# Mutating a minibinder against UPF0235 protein E3J90_06035

The target is UPF0235 protein E3J90_06035 from Candidatus Lokiarchaeota archaeon.

Target sequence: MVFFEDSSERTIFLKIRVKTNSKVQKISFNQLTDTWISINVKSKPVKNKANKELIKLLSKKLNIATNQIQIIAGPKNASKTIQIRFYQDISKSKILEKLAN

Starting binder sequence: SNPDDDLPPAQRAINIISYIKFLEVQLRESGIVSDSKVDILRESRKAFKKKPSPKTKKKTRKVLKKLLKIVKKSKGKIAASIQEDIRELLDYLA

Co-folded model of the target and the binder:
Amino acid sequence: MVFFEDSSERTIFLKIRVKTNSKVQKISFNQLTDTWISINVKSKPVKNKANKELIKLLSKKLNIATNQIQIIAGPKNASKTIQIRFYQDISKSKILEKLAN
Amino acid sequence: SNPDDDLPPAQRAINIISYIKFLEVQLRESGIVSDSKVDILRESRKAFKKKPSPKTKKKTRKVLKKLLKIVKKSKGKIAASIQEDIRELLDYLA
Repeated sequence: MVFFEDSSERTIFLKIRVKTNSKVQKISFNQLTDTWISINVKSKPVKNKANKELIKLLSKKLNIATNQIQIIAGPKNASKTIQIRFYQDISKSKILEKLAN
Repeated sequence: SNPDDDLPPAQRAINIISYIKFLEVQLRESGIVSDSKVDILRESRKAFKKKPSPKTKKKTRKVLKKLLKIVKKSKGKIAASIQEDIRELLDYLA
């Protein structure tokens, strides 16, 4: 369970494990077996840079503004919890499809 | 020190409340604890959100400690992940 939904507040939560210094940006997960989404970022392991690239990557993947994305736990850790708030109702399957592509 | 120490106090409280909501969702989806026990956590979160105080922190910590005892009896990756989240929340609420 890598993806958690609170439909009453148009909010999702993602459990993310970040790998820095990658050659390509990549999002990898198996929603049936994994407890974390693996995200590779290109930035050096300077926490502020990795966090900014992470937020920008998710913003682009989901076609949402960066101010909709909040790191609510683990801002200095590789393992992070992300809250994403939407302005409209959410399709869980559509969000998972966007993260997988 | 706590990884979130660099945040403004108001934003830190908002993040804690959001993290408790996340824990509620995980507990309901996992079925490791009964829905009535998750409802107790929800009510303590609501009270903490309405009035962040040492008293409401203490109540929320008490509920989290009881949940941790139950979750520790479960095996597997999901139970372990929930334990980590409860322990981190207890640190944030210290």

All structures and binding outcomes here are computer predictions, not laboratory measurements.

## 1. Aspartate 85 to lysine

Problem: Binder Asp85, in helix 4, forms a salt bridge with target Lys15. Does lysine here improve on the parent sequence, meaning the best design so far?

Solution: No, it is a predicted step backward. Lys85 pairs with target Glu5 and the binder shifts, making new contacts but losing helix 1 packing against target Ile72 and Ala73. Repulsion from Lys15 probably contributes.

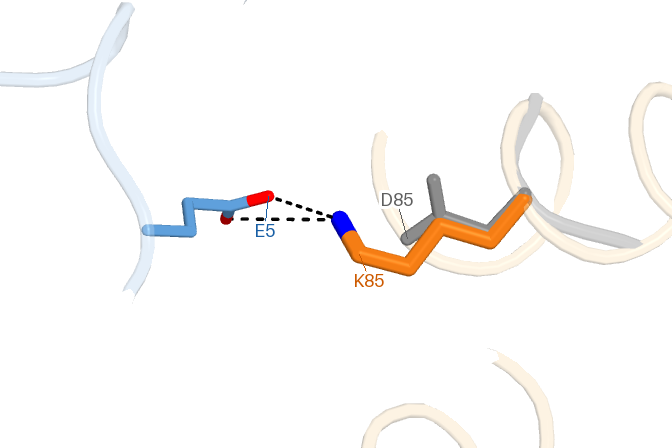
Aspartate 85 to lysine near target Glu5, with the old binder overlaid on the new pose, the old side chain gray, the new orange and target residues blue. Each close-up shows one of several predicted models, with close polar atoms joined by dashes; a bond that most other predictions lack is treated as absent in the text.

## 2. Asparagine 15 to methionine

Problem: Binder Asn15, in helix 1, rests against target Ile72. Does methionine weaken predicted binding?

Solution: Yes, it does. Met15 still meets Ile72, so the contacts leave the loss unexplained. A compact polar side chain may suit this spot better.

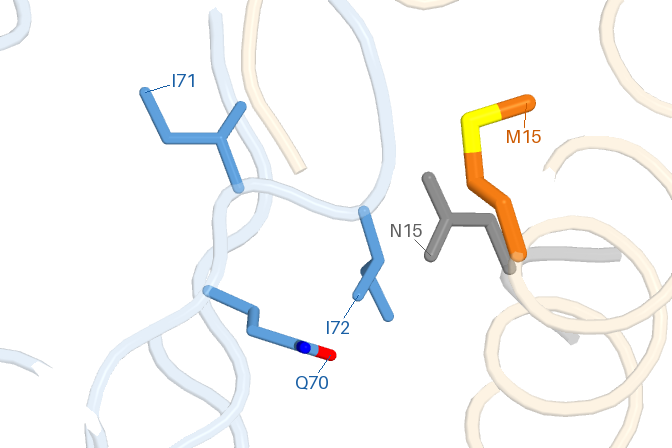
Asparagine 15 to methionine, with target Gln70, Ile71 and Ile72.

## 3. Phenylalanine 22 to tryptophan

Problem: Binder Phe22, in helix 1, nestles among target Phe4, Phe13, Lys15 and Thr81. Where does the tryptophan variant stand relative to the parent sequence?

Solution: Far behind in predicted binding. The binder can no longer be placed reliably, suggesting that the larger double ring does not fit.

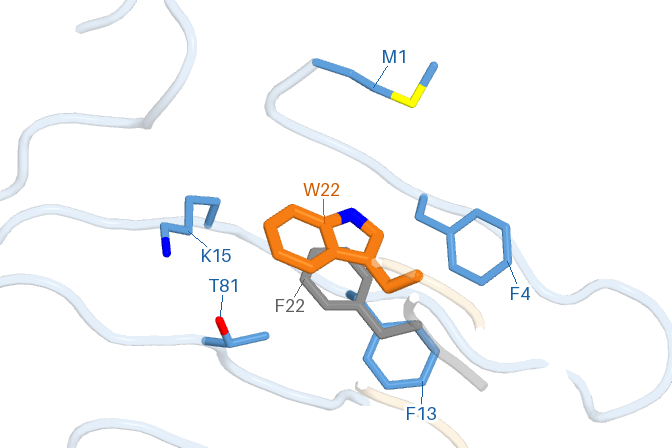
Phenylalanine 22 to tryptophan, with target Phe4, Phe13, Lys15 and Thr81.

## 4. Valine 25 to leucine

Problem: Binder Val25, in helix 1, touches target Phe4. Would leucine be a step backward?

Solution: No, it is a predicted step forward. Leu25 contacts target Phe13, and binder Glu88 gains a hydrogen bond to the backbone of target Gly74. The longer hydrophobic side chain probably reaches more of the aromatic patch. Leu25 joins the parent sequence.

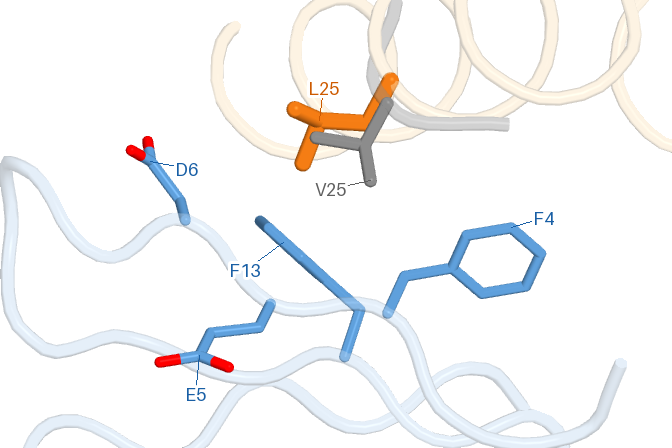
Valine 25 to leucine, with target Phe4, Glu5, Asp6 and Phe13.

## 5. Serine 1 to tyrosine

Problem: Binder Ser1, in the N-terminal loop, has no lasting contact with the target. Is tyrosine beneficial, detrimental or neutral?

Solution: Neutral, by prediction. Tyr1 finds no steady partner either, so its ring presumably adds little. As with any tie, the parent sequence stays unchanged.

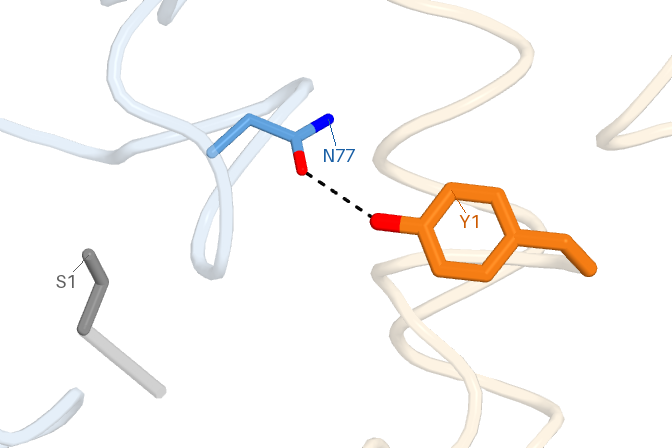
Serine 1 to tyrosine near target Asn77, with the old binder overlaid on the new pose.

## 6. Glutamine 26 to methionine

Problem: Binder Gln26, in helix 1, lies against target Phe4. Is methionine a favorable change?

Solution: It is predicted to be neither favorable nor harmful. Met26 also lies against Phe4, and the similarly sized side chains probably cover the ring equally well.

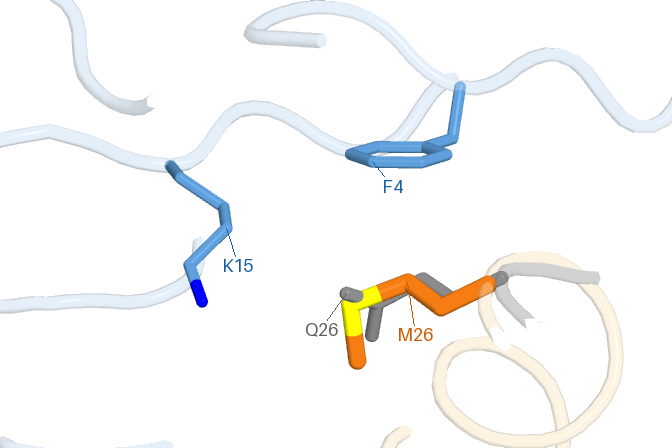
Glutamine 26 to methionine, with target Phe4 and Lys15.

## 7. Aspartate 5 to glutamate

Problem: Binder Asp5, in a loop, leans on target Lys76 and forms a salt bridge with it. Is the glutamate variant an improvement?

Solution: No, its predicted binding is on par. Glu5 only grazes Lys76, suggesting that this salt bridge contributes little.

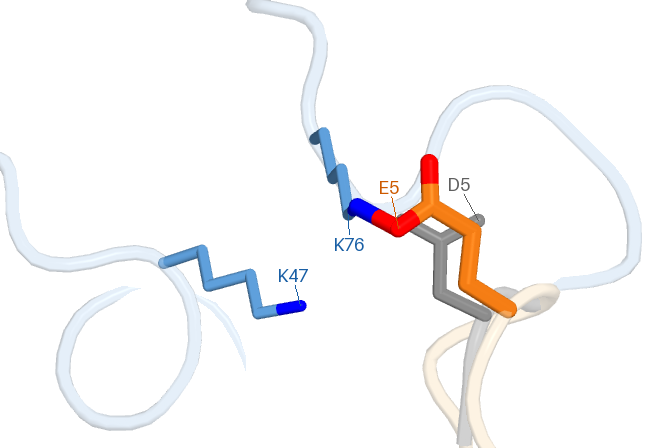
Aspartate 5 to glutamate, with target Lys47 and Lys76.

## 8. Asparagine 15 to aspartate

Problem: Binder Asn15 contacts target Ile72 from helix 1. Does aspartate weaken predicted binding?

Solution: Yes, greatly. Asp15 still touches Ile72, but the binder shifts: its Asp4 leaves target Pro75, and its Gln26 gains a hydrogen bond to target Lys15. Aspartate resembles asparagine in shape, so the likely cost is a charge beside a hydrophobic residue, or the loss of a hydrogen bond donor.

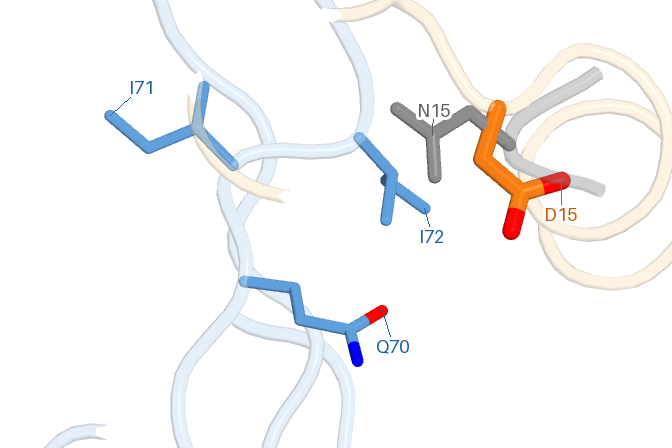
Asparagine 15 to aspartate, with target Gln70, Ile71 and Ile72.

## 9. Serine 1 to alanine

Problem: Ser1, at the binder's tip, lacks a stable target partner. Where does the alanine variant stand?

Solution: Level with the parent sequence in the prediction. Ala1 is equally unengaged, which likely explains why the hydroxyl is dispensable.

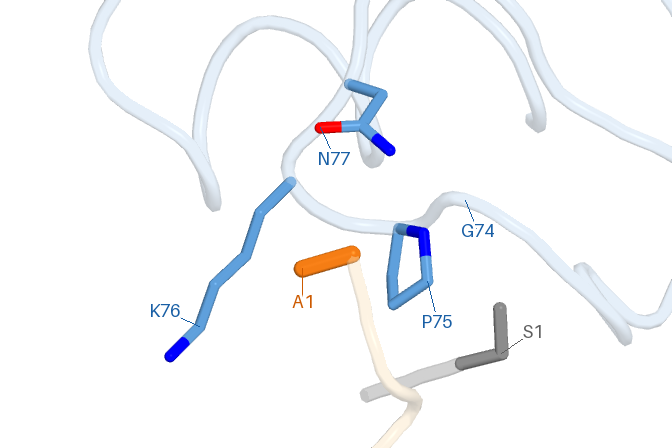
Serine 1 to alanine near target Gly74 through Asn77, with the old binder overlaid on the new pose.

## 10. Phenylalanine 22 to tryptophan, with Leu25

Problem: Binder Phe22 still contacts target Phe4, Phe13, Lys15 and Thr81, now with Leu25 a helical turn away. Would tryptophan be a step backward in this setting?

Solution: Yes, predicted binding again worsens sharply, and no reliable arrangement emerges. The neighboring mutation apparently makes no room for the bigger ring.

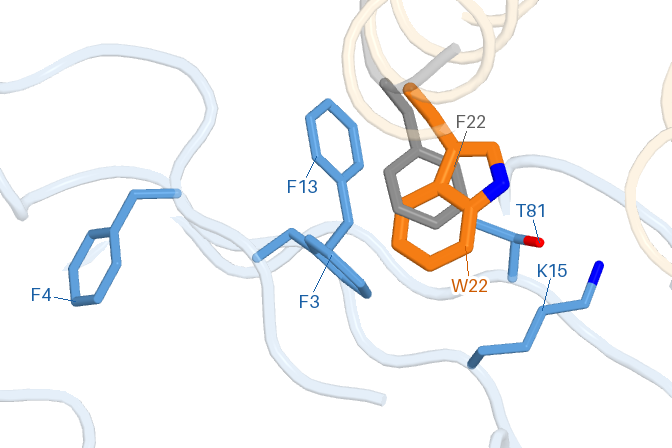
Phenylalanine 22 to tryptophan, with target Phe3, Phe4, Phe13, Lys15 and Thr81.

## 11. Glutamate 29 to tyrosine

Problem: Binder Glu29, in helix 1, sits against target Met1 and Phe4. Is tyrosine beneficial, detrimental or neutral?

Solution: Beneficial, by prediction. Tyr29 keeps both nonpolar partners, which probably prefer a ring to a carboxylate. Along the helix, binder Ser18 gains a hydrogen bond to target Gln83, while binder Tyr19 and Leu25 gain packing against target Thr81 and Phe4, respectively. Tyr29 is carried forward.

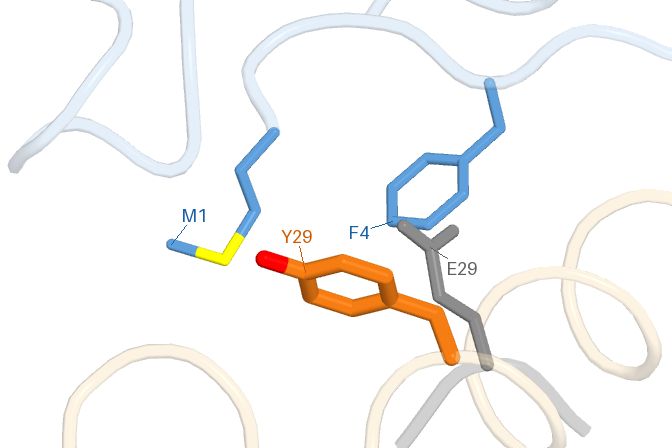
Glutamate 29 to tyrosine, with target Met1 and Phe4.

## 12. Glutamate 84 to tryptophan

Problem: Binder Glu84, in helix 4, makes a salt bridge with target Lys15. Is tryptophan favorable?

Solution: The computed effect is neutral. Trp84 settles against target Trp36 and Ser79, and binder Ser81 meets target Thr35. The new packing may offset the lost charge pair.

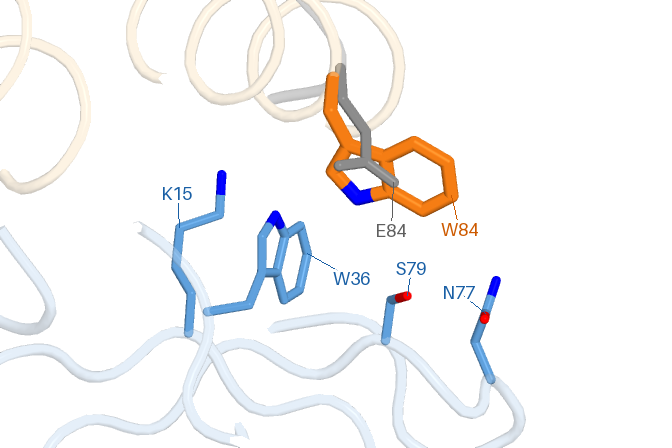
Glutamate 84 to tryptophan, with target Lys15, Trp36, Asn77 and Ser79.

## 13. Tyrosine 29 to asparagine

Problem: Binder Tyr29 covers target Met1 and Phe4 from helix 1. Does asparagine improve on the parent sequence?

Solution: No, predicted binding falls. Asn29 hardly reaches either residue. Binder Tyr19 and Leu25 lose their added packing, and binder Ser81 loses its backbone hydrogen bond to target Lys15, although binder Asn15 gains a hydrogen bond to target Gln70. Asparagine seems too short and polar to cover this patch.

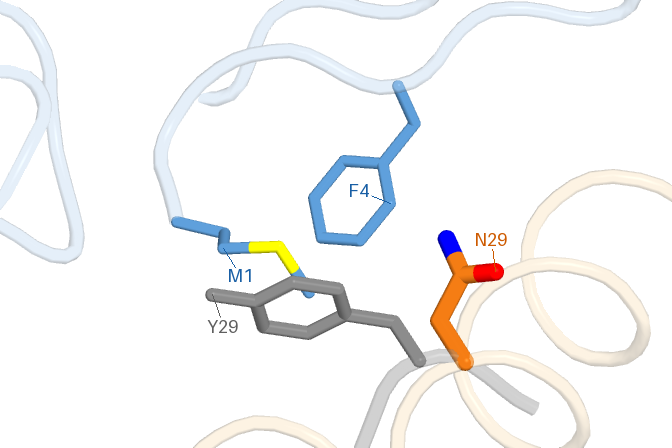
Tyrosine 29 to asparagine, with target Met1 and Phe4.

## 14. Aspartate 4 to serine

Problem: Binder Asp4, in a loop, touches target Pro75. Does serine weaken binding?

Solution: No, predicted binding looks unaffected. Ser4 holds no steady contact, while binder Lys77 gains a hydrogen bond to the backbone of target Thr33. The Pro75 contact appears expendable.

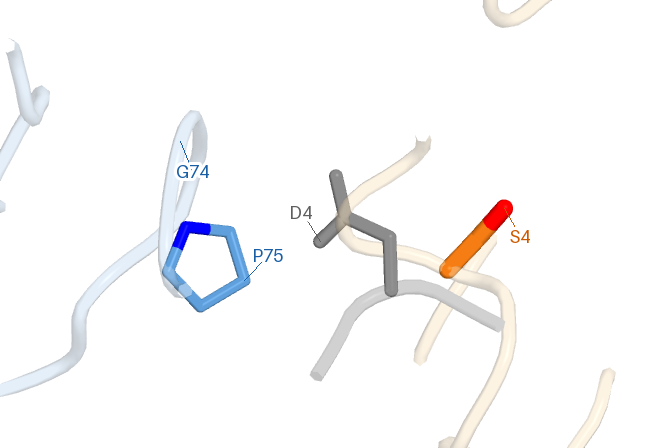
Aspartate 4 to serine, with target Gly74 and Pro75.

## 15. Tyrosine 92 to serine

Problem: Binder Tyr92, in helix 4, rests on target Ala73 and hydrogen-bonds to the backbone of target Gly74. Where does the serine variant stand?

Solution: It is predicted to be level with the parent sequence. Ser92 loses both contacts, while binder Lys77 bonds to the backbone of target Thr33. Either the tyrosine contributes little or the new bond compensates.

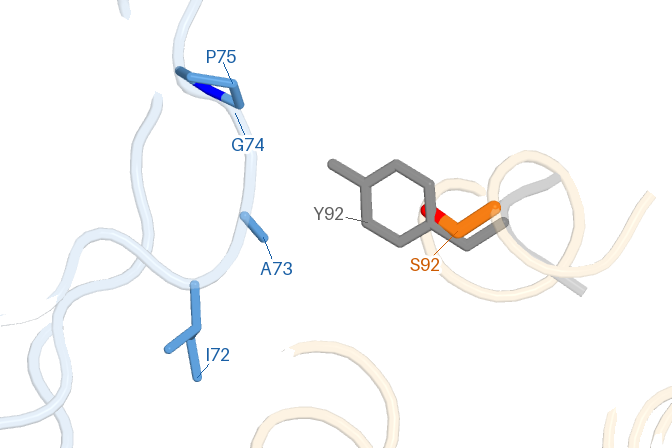
Tyrosine 92 to serine, with target Ile72 through Pro75.

## 16. Phenylalanine 22 to leucine

Problem: Binder Phe22, in helix 1, fits between target Phe4, Phe13, Lys15 and Thr81. Would leucine be a step backward?

Solution: No, the prediction is more like standing still. Leu22 keeps only Phe4 and Phe13. Binder Tyr19 leaves Thr81, and Lys15 loses its hydrogen bond to the backbone of binder Ser81 and its salt bridge with binder Glu84. Covering the two target rings without crowding them may be what matters.

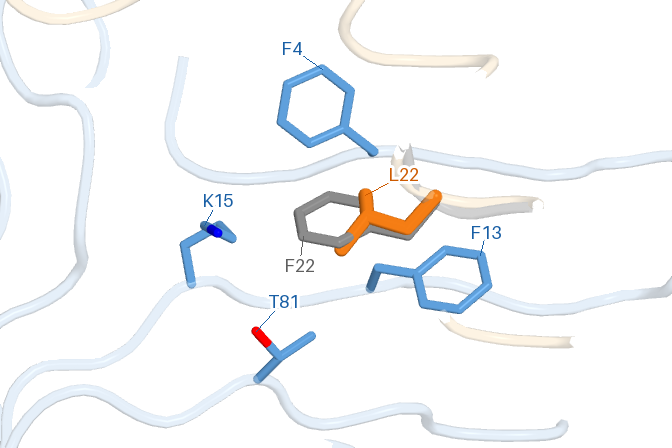
Phenylalanine 22 to leucine, with target Phe4, Phe13, Lys15 and Thr81.

## 17. Isoleucine 78 to tyrosine

Problem: Binder Ile78, in helix 4, just brushes target Phe4 and Thr35. Is tyrosine beneficial, detrimental or neutral?

Solution: Neutral, as modelled. Tyr78 hydrogen-bonds to the backbone of target Met1, and both it and binder Lys77 press against Thr35. These contacts with target loops may be too peripheral to help.

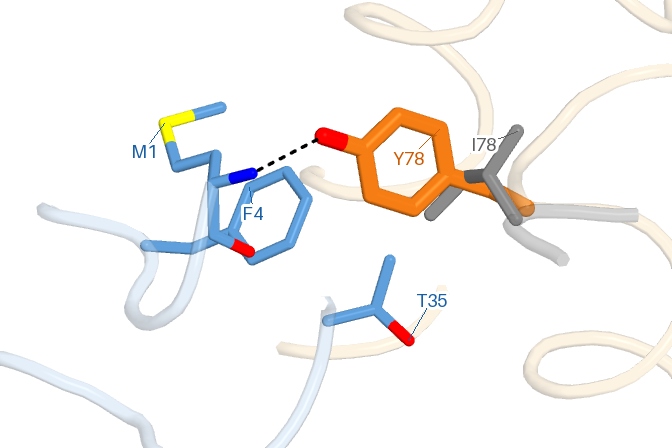
Isoleucine 78 to tyrosine, with target Met1, Phe4 and Thr35.

## 18. Phenylalanine 22 to proline

Problem: Binder Phe22 reaches from helix 1 to target Phe4, Phe13, Lys15 and Thr81. Is proline favorable?

Solution: No, it is predicted to be highly unfavorable, and the binder has no dependable placement. Proline lacks a backbone amide hydrogen, so it probably distorts the helix while also leaving the target's rings uncovered.

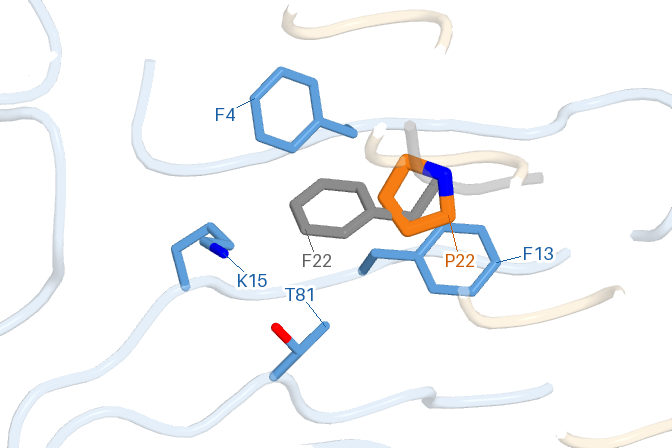
Phenylalanine 22 to proline, with target Phe4, Phe13, Lys15 and Thr81.

## 19. Glutamate 88 to glutamine

Problem: Binder Glu88, in helix 4, skims target Ala73, Gly74 and Asn77. Is the glutamine variant an improvement?

Solution: Yes, it is a predicted improvement and becomes the parent sequence. Gln88 only grazes Asn77. Binder Lys77 gains its bond to the backbone of target Thr33, but neutral variants share that bond, so the contacts do not explain the gain. Removing a charge beside an uncharged surface may help.

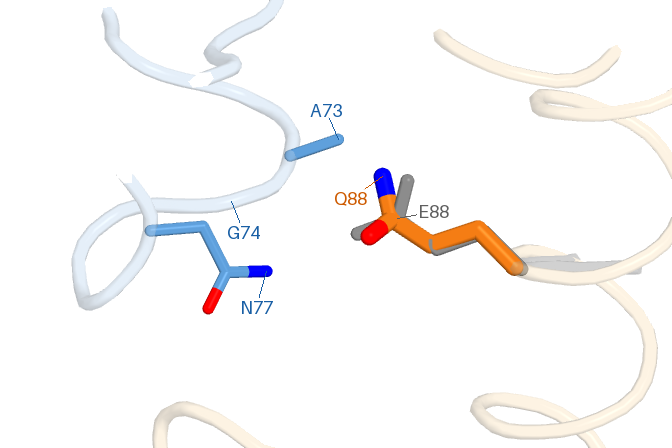
Glutamate 88 to glutamine, with target Ala73, Gly74 and Asn77.

## What the predictions favor

The best design is variant 19, which combines valine 25 to leucine, glutamate 29 to tyrosine and glutamate 88 to glutamine. Its interface is confidently modelled, and its predicted binding is far better than that of the starting binder.

Final binder sequence: SNPDDDLPPAQRAINIISYIKFLELQLRYSGIVSDSKVDILRESRKAFKKKPSPKTKKKTRKVLKKLLKIVKKSKGKIAASIQEDIRQLLDYLA

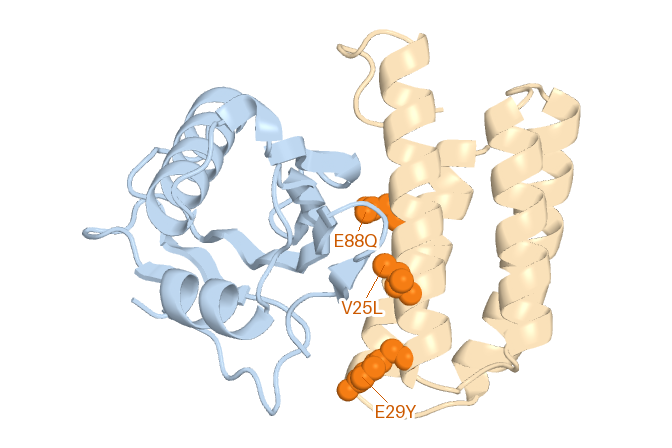
The final complex, with the target pale blue, the binder pale orange and side chains that differ from the start as orange spheres.

The predictions favor a hydrophobic face on binder helix 1 that covers target Met1, Phe4 and Phe13. That means phenylalanine or leucine at position 22, leucine over valine at 25, and tyrosine over glutamate or asparagine at 29. Binder position 15, beside target Ile72, does best with the small, neutral asparagine among the residues tried.

On binder helix 4, they favor keeping Asp85 opposite target Lys15 and placing a neutral amide at 88. The mutations tried at binder positions 1, 4, 5, 26, 78, 84 and 92 make little predicted difference, even when they add or remove contacts.

The predictions argue most strongly against tryptophan or proline at binder position 22 and aspartate at 15. They also disfavor methionine at 15, asparagine at 29 and a charge reversal at 85.